Minibinder design against the N,N'-diacetylchitobiose-specific phosphotransferase enzyme IIA component

Target sequence: MDSQVINVAMEIILHAGEARNLATKAMSAELRGEREESNKLLSSAKESIKKAHLCQTKVIQEEARGHKIEIGLLFIHAQDTLMTIATEVNVIEQMINMNQHLEDKINKLICK

Starting binder sequence: SRKLTPLDEAIVVIVVRVLEGVDRNYVIREGSKRINEVAREEGLSEEELADAWRIVRMIKNGESNAELVKAANKIFQ

The predicted pose of the binder on its target:
Amino acid sequence: MDSQVINVAMEIILHAGEARNLATKAMSAELRGEREESNKLLSSAKESIKKAHLCQTKVIQEEARGHKIEIGLLFIHAQDTLMTIATEVNVIEQMINMNQHLEDKINKLICK
Amino acid sequence: SRKLTPLDEAIVVIVVRVLEGVDRNYVIREGSKRINEVAREEGLSEEELADAWRIVRMIKNGESNAELVKAANKIFQ
Repeated sequence: MDSQVINVAMEIILHAGEARNLATKAMSAELRGEREESNKLLSSAKESIKKAHLCQTKVIQEEARGHKIEIGLLFIHAQDTLMTIATEVNVIEQMINMNQHLEDKINKLICK
Repeated sequence: SRKLTPLDEAIVVIVVRVLEGVDRNYVIREGSKRINEVAREEGLSEEELADAWRIVRMIKNGESNAELVKAANKIFQ
């Protein structure tokens, strides 16, 4: 595997891991009733997913420029990790949205 | 030529396991075993092992994942 691909694979895994950590913290904040902090953390998680996808794009761009890049098992693993965590972040986002929606409905029902 | 050595592979495995959330004490133990195996099999000097042991020390010291990736990137440049 090309050393450049190793570096990109590690960057993808790093940013995906950061996104998962931030999304987990967002859910914890939501469960504590800290909606503003939850939304901020979720937004930061989505930013980390973007960073991981940008790393992915660098490899595609080098191949399009005619540079033959040897894709190894580590890079394939990095892609799997990114897609799995991106799905996890999306699910957490939906859970947070649902909780906020239900909370708003409950507050309207019991508010004077 | 950018051929990966067995030591390079050991470093990559160590870093990636930490990035994925594997217990750091486990990674230190198993990674150190692998570094010693490679050193014996390849006849490597302490100077040749310096980067690998630096990574292990960074993990022991609680260095962030971002700092580990920076260090690994320098090794593979």

The target is the N,N'-diacetylchitobiose-specific phosphotransferase enzyme IIA component from Bacillota, and the binder is a 77-residue minibinder. The site is a helical surface where target I6, M10, I13, L14 and L74 form a hydrophobic patch, accompanied by polar S3, N7, E11 and H77. The starting binder meets it with V15, V16, L19 and E20 from helix 1, with V69, A72, N73 and F76 from helix 4, and with L4 from the N-terminal loop.

All structures and binding outcomes here are computed estimates, and none has been measured. Each mutant is made from and compared with the working design, the best one up to that point.

The first mutant combines L19P, A66E and F76Y. In the starting binder, L19 rests against target I13, A66 on helix 4 grazes target L14, and F76 covers target I6 and M10 while making a backbone hydrogen bond to target S3. The calculation strongly disfavors the combination. No reliable bound arrangement emerges. Proline lacks the amide hydrogen that a helix needs and may distort helix 1, but the blame cannot be assigned to any one change.

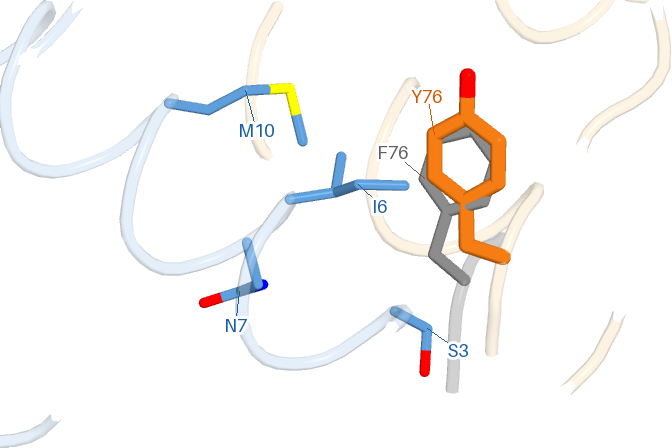
F76Y is shown beside target S3, I6, N7 and M10, with the old side chain in gray, the new one in orange and target residues in blue. Each close-up shows one of several predicted models, with close polar atoms joined by dashes; only those that persist from model to model count as bonds in the text.

N36R changes a helix 2 residue that has no lasting contact with the target. The calculation is indifferent to it. Arginine finds no steady partner either, probably because the position lies outside the interface, and N36 stays.

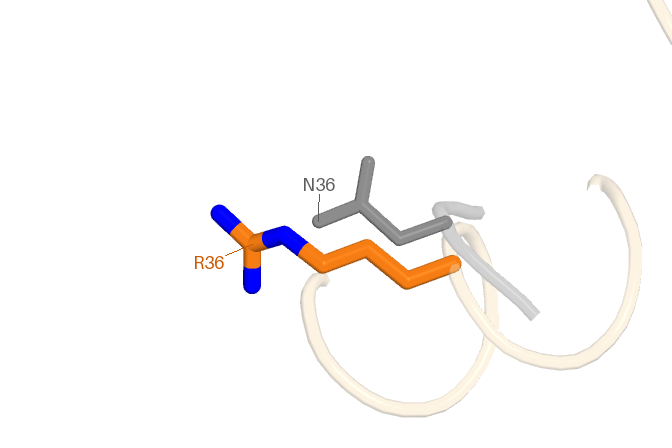
N36R is shown with no target residue near enough to draw.

E63K reverses the charge of a binder loop residue that also makes no regular contact with the target. It is neither favored nor disfavored. Lysine stays clear of the target, and although binder V69 picks up target M10, the change is not kept.

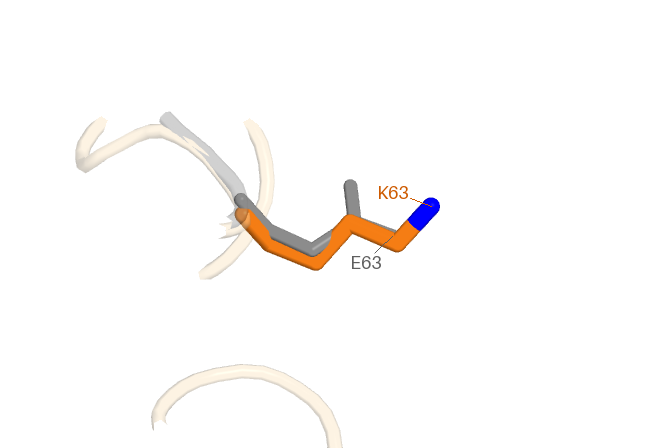
E63K is shown without target residues, none being close enough.

L19V shortens the helix 1 side chain that lies against target I13. This mutant is disfavored by the calculation. Valine touches target I13 and L14, and binder R2 and L4 gain contacts with target S3, so the contacts alone do not explain the result. Valine's lower helix propensity is one possible cause.

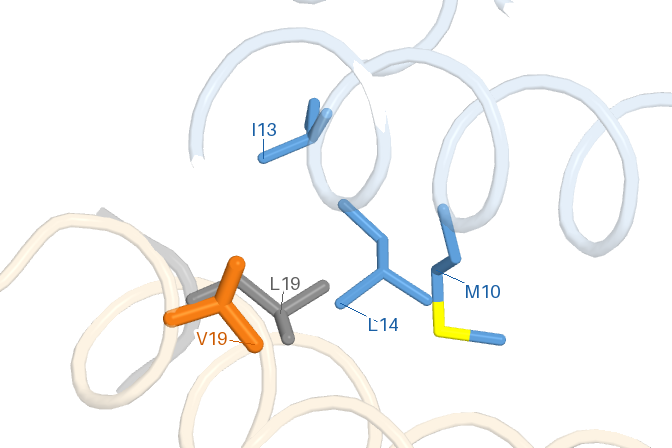
L19V is shown with target M10, I13 and L14.

E20V replaces the helix 1 glutamate that lies against target H77 and hydrogen bonds to it. The calculation disfavors the change, and the binder can no longer be placed with confidence. A valine side chain cannot hydrogen bond, which suggests that a polar partner for the histidine helps locate the helix.

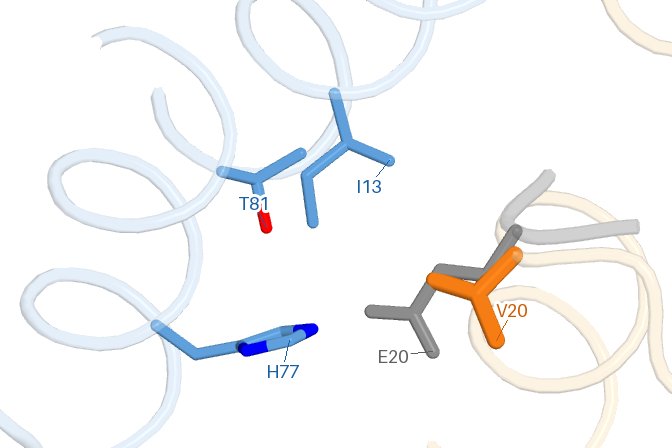
E20V is shown with target I13, H77 and T81.

F76R puts a long, charged side chain in place of the helix 4 ring that covers target I6 and M10. The predicted outcome is about the same. Arginine keeps contact with target I6 and hydrogen bonds to target N7. Binder V16 and V69 gain target M10, while binder N73 loses its bond to target E11. These gains and losses may cancel, and the working design retains F76.

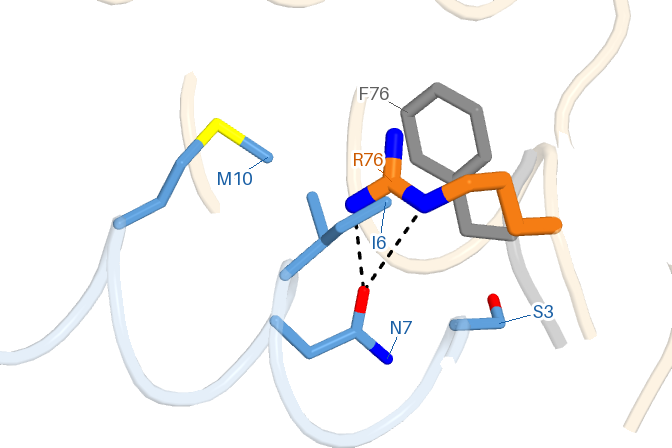
F76R is shown with target S3, I6, N7 and M10.

V15Y enlarges a helix 1 residue that sits against target M10. It is disfavored by the calculation, which finds no dependable bound structure. The tyrosine ring is probably too bulky for the space beside the methionine.

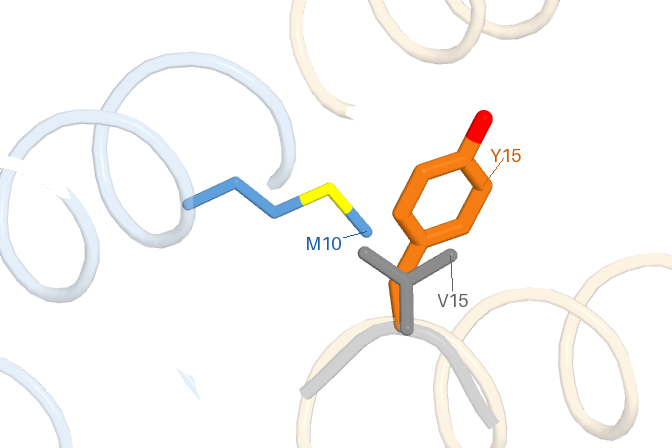
V15Y is shown with target M10.

A66L lengthens the helix 4 side chain that just brushes target L14. The calculation shows no real preference. Leucine still makes only glancing contact there, and binder F76 loses target M10. The added bulk seems to bury little more surface, and A66 stays.

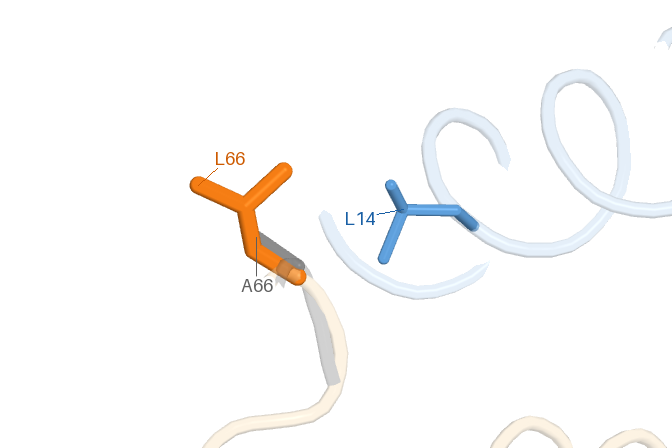
A66L is shown with target L14.

V12M alters a helix 1 residue in marginal contact with target I6 and L74. The mutant is disfavored. Methionine settles against target I6, M10 and L74, but binder V16 loses target I13. The longer side chain may gain its contacts at the expense of how the rest of the helix sits.

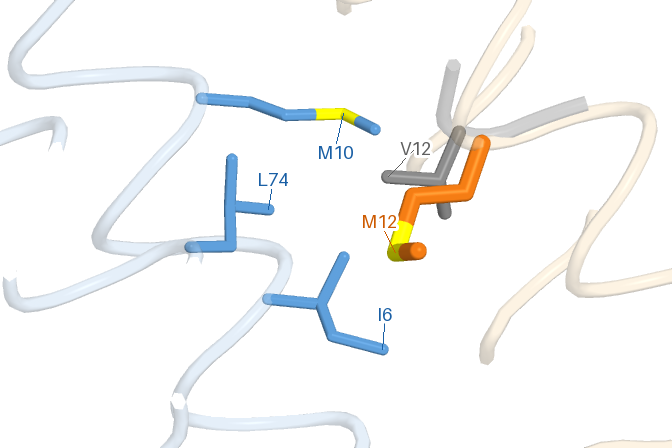
V12M is shown with target I6, M10 and L74.

V16G removes the helix 1 side chain that nestles against target I13 and L74. The calculation disfavors this by a wide margin and yields no trustworthy placement of the binder. Glycine likely leaves a gap in the hydrophobic interface and also loosens the helix. The starting sequence remains the working design.

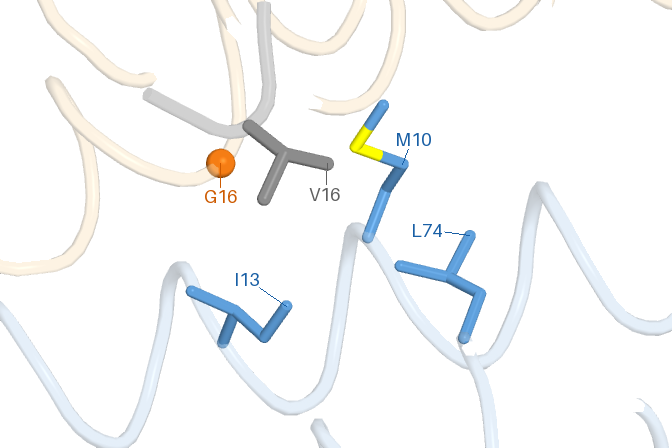
V16G is shown with target M10, I13 and L74.

F76I exchanges the ring over target I6 and M10 for a smaller, branched hydrophobic side chain. This change is favored by the calculation and enters the working design. Isoleucine lies against target I6 and N7, and the binder's N-terminal loop gains backbone hydrogen bonds, from R2 to target S3 and from L4 to target M1. The more compact residue may let helix 4 and the loop settle together around the target's N-terminus.

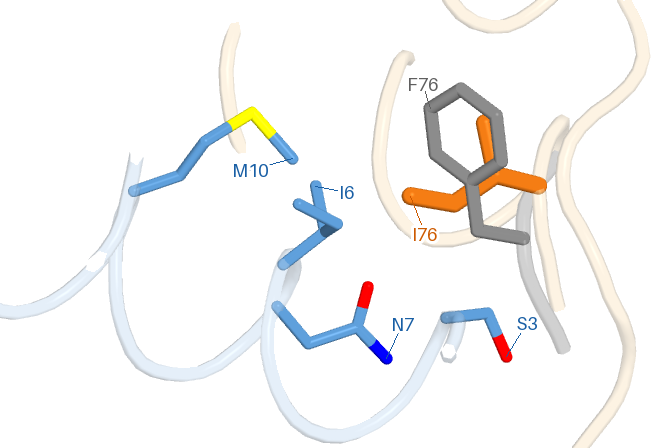
F76I is shown with target S3, I6, N7 and M10.

N73S shortens a helix 4 residue that touches target N7 and hydrogen bonds to target E11. The calculation favors it, so the working design now carries F76I and N73S. Serine hydrogen bonds to target N7 instead, while binder L19 gains target M10 and binder V16 loses target I13. A smaller polar residue may allow the binder to seat itself a little differently.

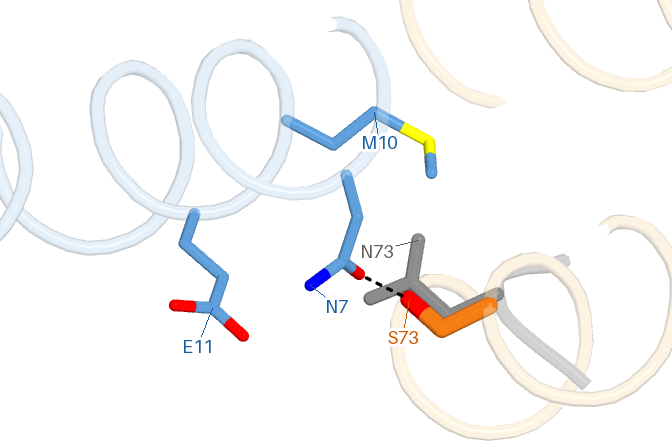
N73S is shown with target N7, M10 and E11.

I76H replaces the isoleucine, which in the working design touches target S3 and I6 and makes a backbone hydrogen bond to that serine. The mutant is strongly disfavored. Histidine contacts target S3 and N7 and hydrogen bonds to the latter, but it leaves target I6, and binder L4 loses its bond to target M1. Phenylalanine, arginine and isoleucine all reach target I6, so covering it plausibly matters more than adding a hydrogen bond.

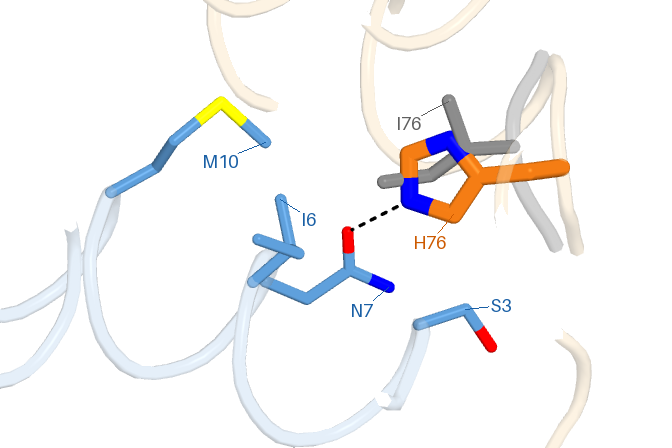
I76H is shown with target S3, I6, N7 and M10.

L4A trims a binder loop residue that leans on target S3 and I6 and pairs its backbone with that of target M1. The calculation treats the change as neutral. Alanine gives up the packing but keeps the hydrogen bond, suggesting that the leucine side chain is dispensable. Binder V16 regains target I13, and binder L19 trades target M10 for L14. The working design is unchanged.

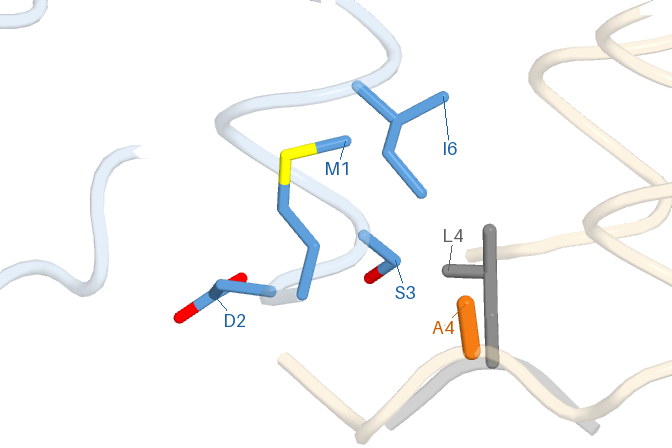
L4A is shown with target M1, D2, S3 and I6.

R2H changes the binder loop residue that holds target S3 through backbone hydrogen bonding. It is disfavored by the calculation. Histidine keeps the backbone-to-backbone bond but loses the other link to the serine. Binder S1 also leaves target Q4, and the backbone bonds from binder L4 to target M1 and from binder I76 to target S3 disappear. Arginine may help position the loop, even though its bonds involve the backbone.

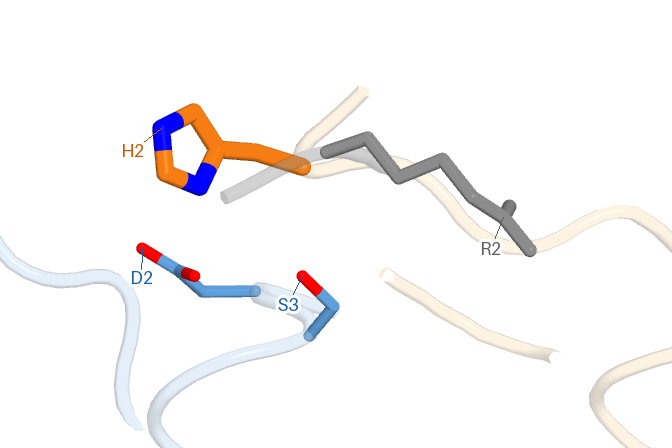
R2H is shown with target D2 and S3.

The next mutant combines L4A, V12A and E20D. In the working design, L4 touches target S3 and I6 and bonds to the backbone of target M1, V12 rests on target I6 and M10, and E20 contacts and hydrogen bonds to target H77. The calculation favors the combination, and all three changes are kept. Binder A4 preserves the backbone bond, A12 only skims target I6, M10 and L74, and D20 engages target H77 as glutamate does. Binder V15 gains target M10 and binder V16 regains target I13, while binder L19 leaves target M10 and binder S73 and I76 lose their hydrogen bonds to target N7 and S3, respectively. Shorter side chains may let the middle of helix 1 fit more closely. L4A alone is neutral, but the separate shares of V12A and E20D are unknown.

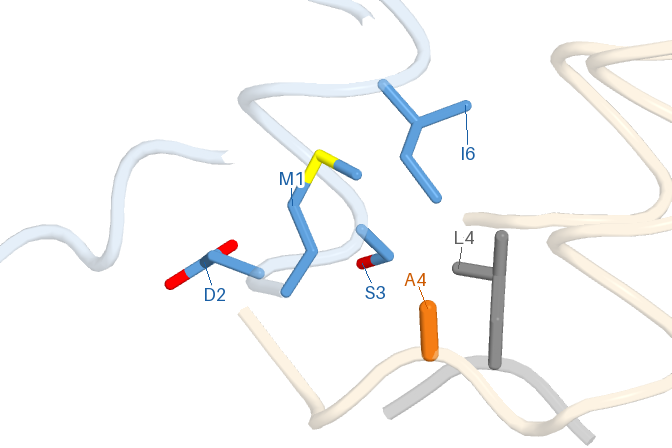
L4A is shown with target M1, D2, S3 and I6.

V16F puts an aromatic ring at the helix 1 position that meets target I13 and L74. The calculation heavily disfavors it. Phenylalanine reaches target A9, M10, I13 and L74, while binder I76 loses target N7. Despite touching more of the target, the ring may wedge the binder out of its preferred position. With glycine also faring badly, this spot appears to need an intermediate size.

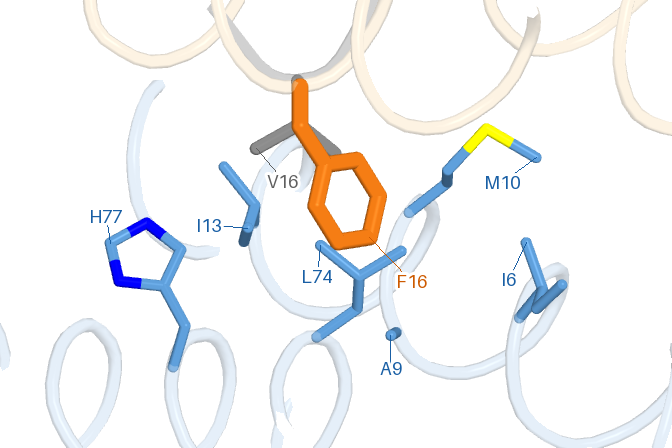
V16F is shown with target I6, A9, M10, I13, L74 and H77.

The best design overall carries L4A, V12A, E20D, N73S and F76I. The calculation strongly favors it over the start, and its interface is predicted with confidence.

Final binder sequence: SRKATPLDEAIAVIVVRVLDGVDRNYVIREGSKRINEVAREEGLSEEELADAWRIVRMIKNGESNAELVKAASKIIQ

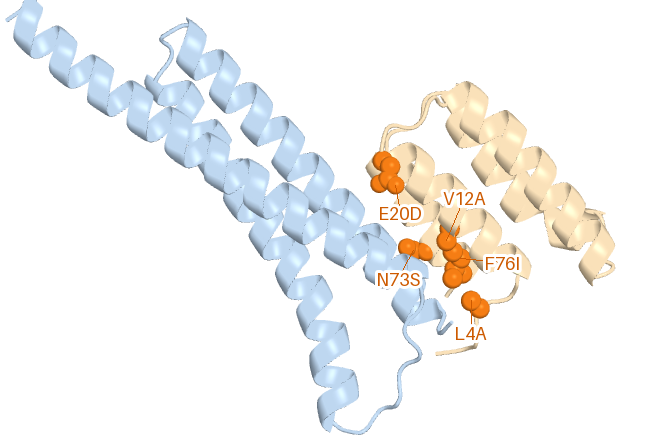
The whole final complex is shown with the target in pale blue, the binder in pale orange and the side chains that differ from the start as orange spheres.

Against this target, the predictions favor a hydrophobic face built from modestly sized side chains. On binder helix 1, V15 covers target M10, V16 fits against target I13 and L74, and L19 meets target I13 and L14. On helix 4, V69 and A72 also cover target M10, though neither is varied here. Position 76 does best as an isoleucine touching target I6, and serine is preferred to asparagine at 73. The polar anchors are an acidic residue at binder position 20 for target H77 and an N-terminal loop, with R2 retained, whose backbone pairs with target M1 and S3. Alanine suffices at binder position 4 and, in the combination tried, at 12.

The predictions argue against large rings at binder positions 15 and 16, glycine at 16, methionine at 12, valine at 19 or 20, and histidine at 2 or 76. Proline at 19 is suspect, though tried only alongside other changes. In the modelled interface, a side chain that fits its space tends to count for more than one that touches more of the target.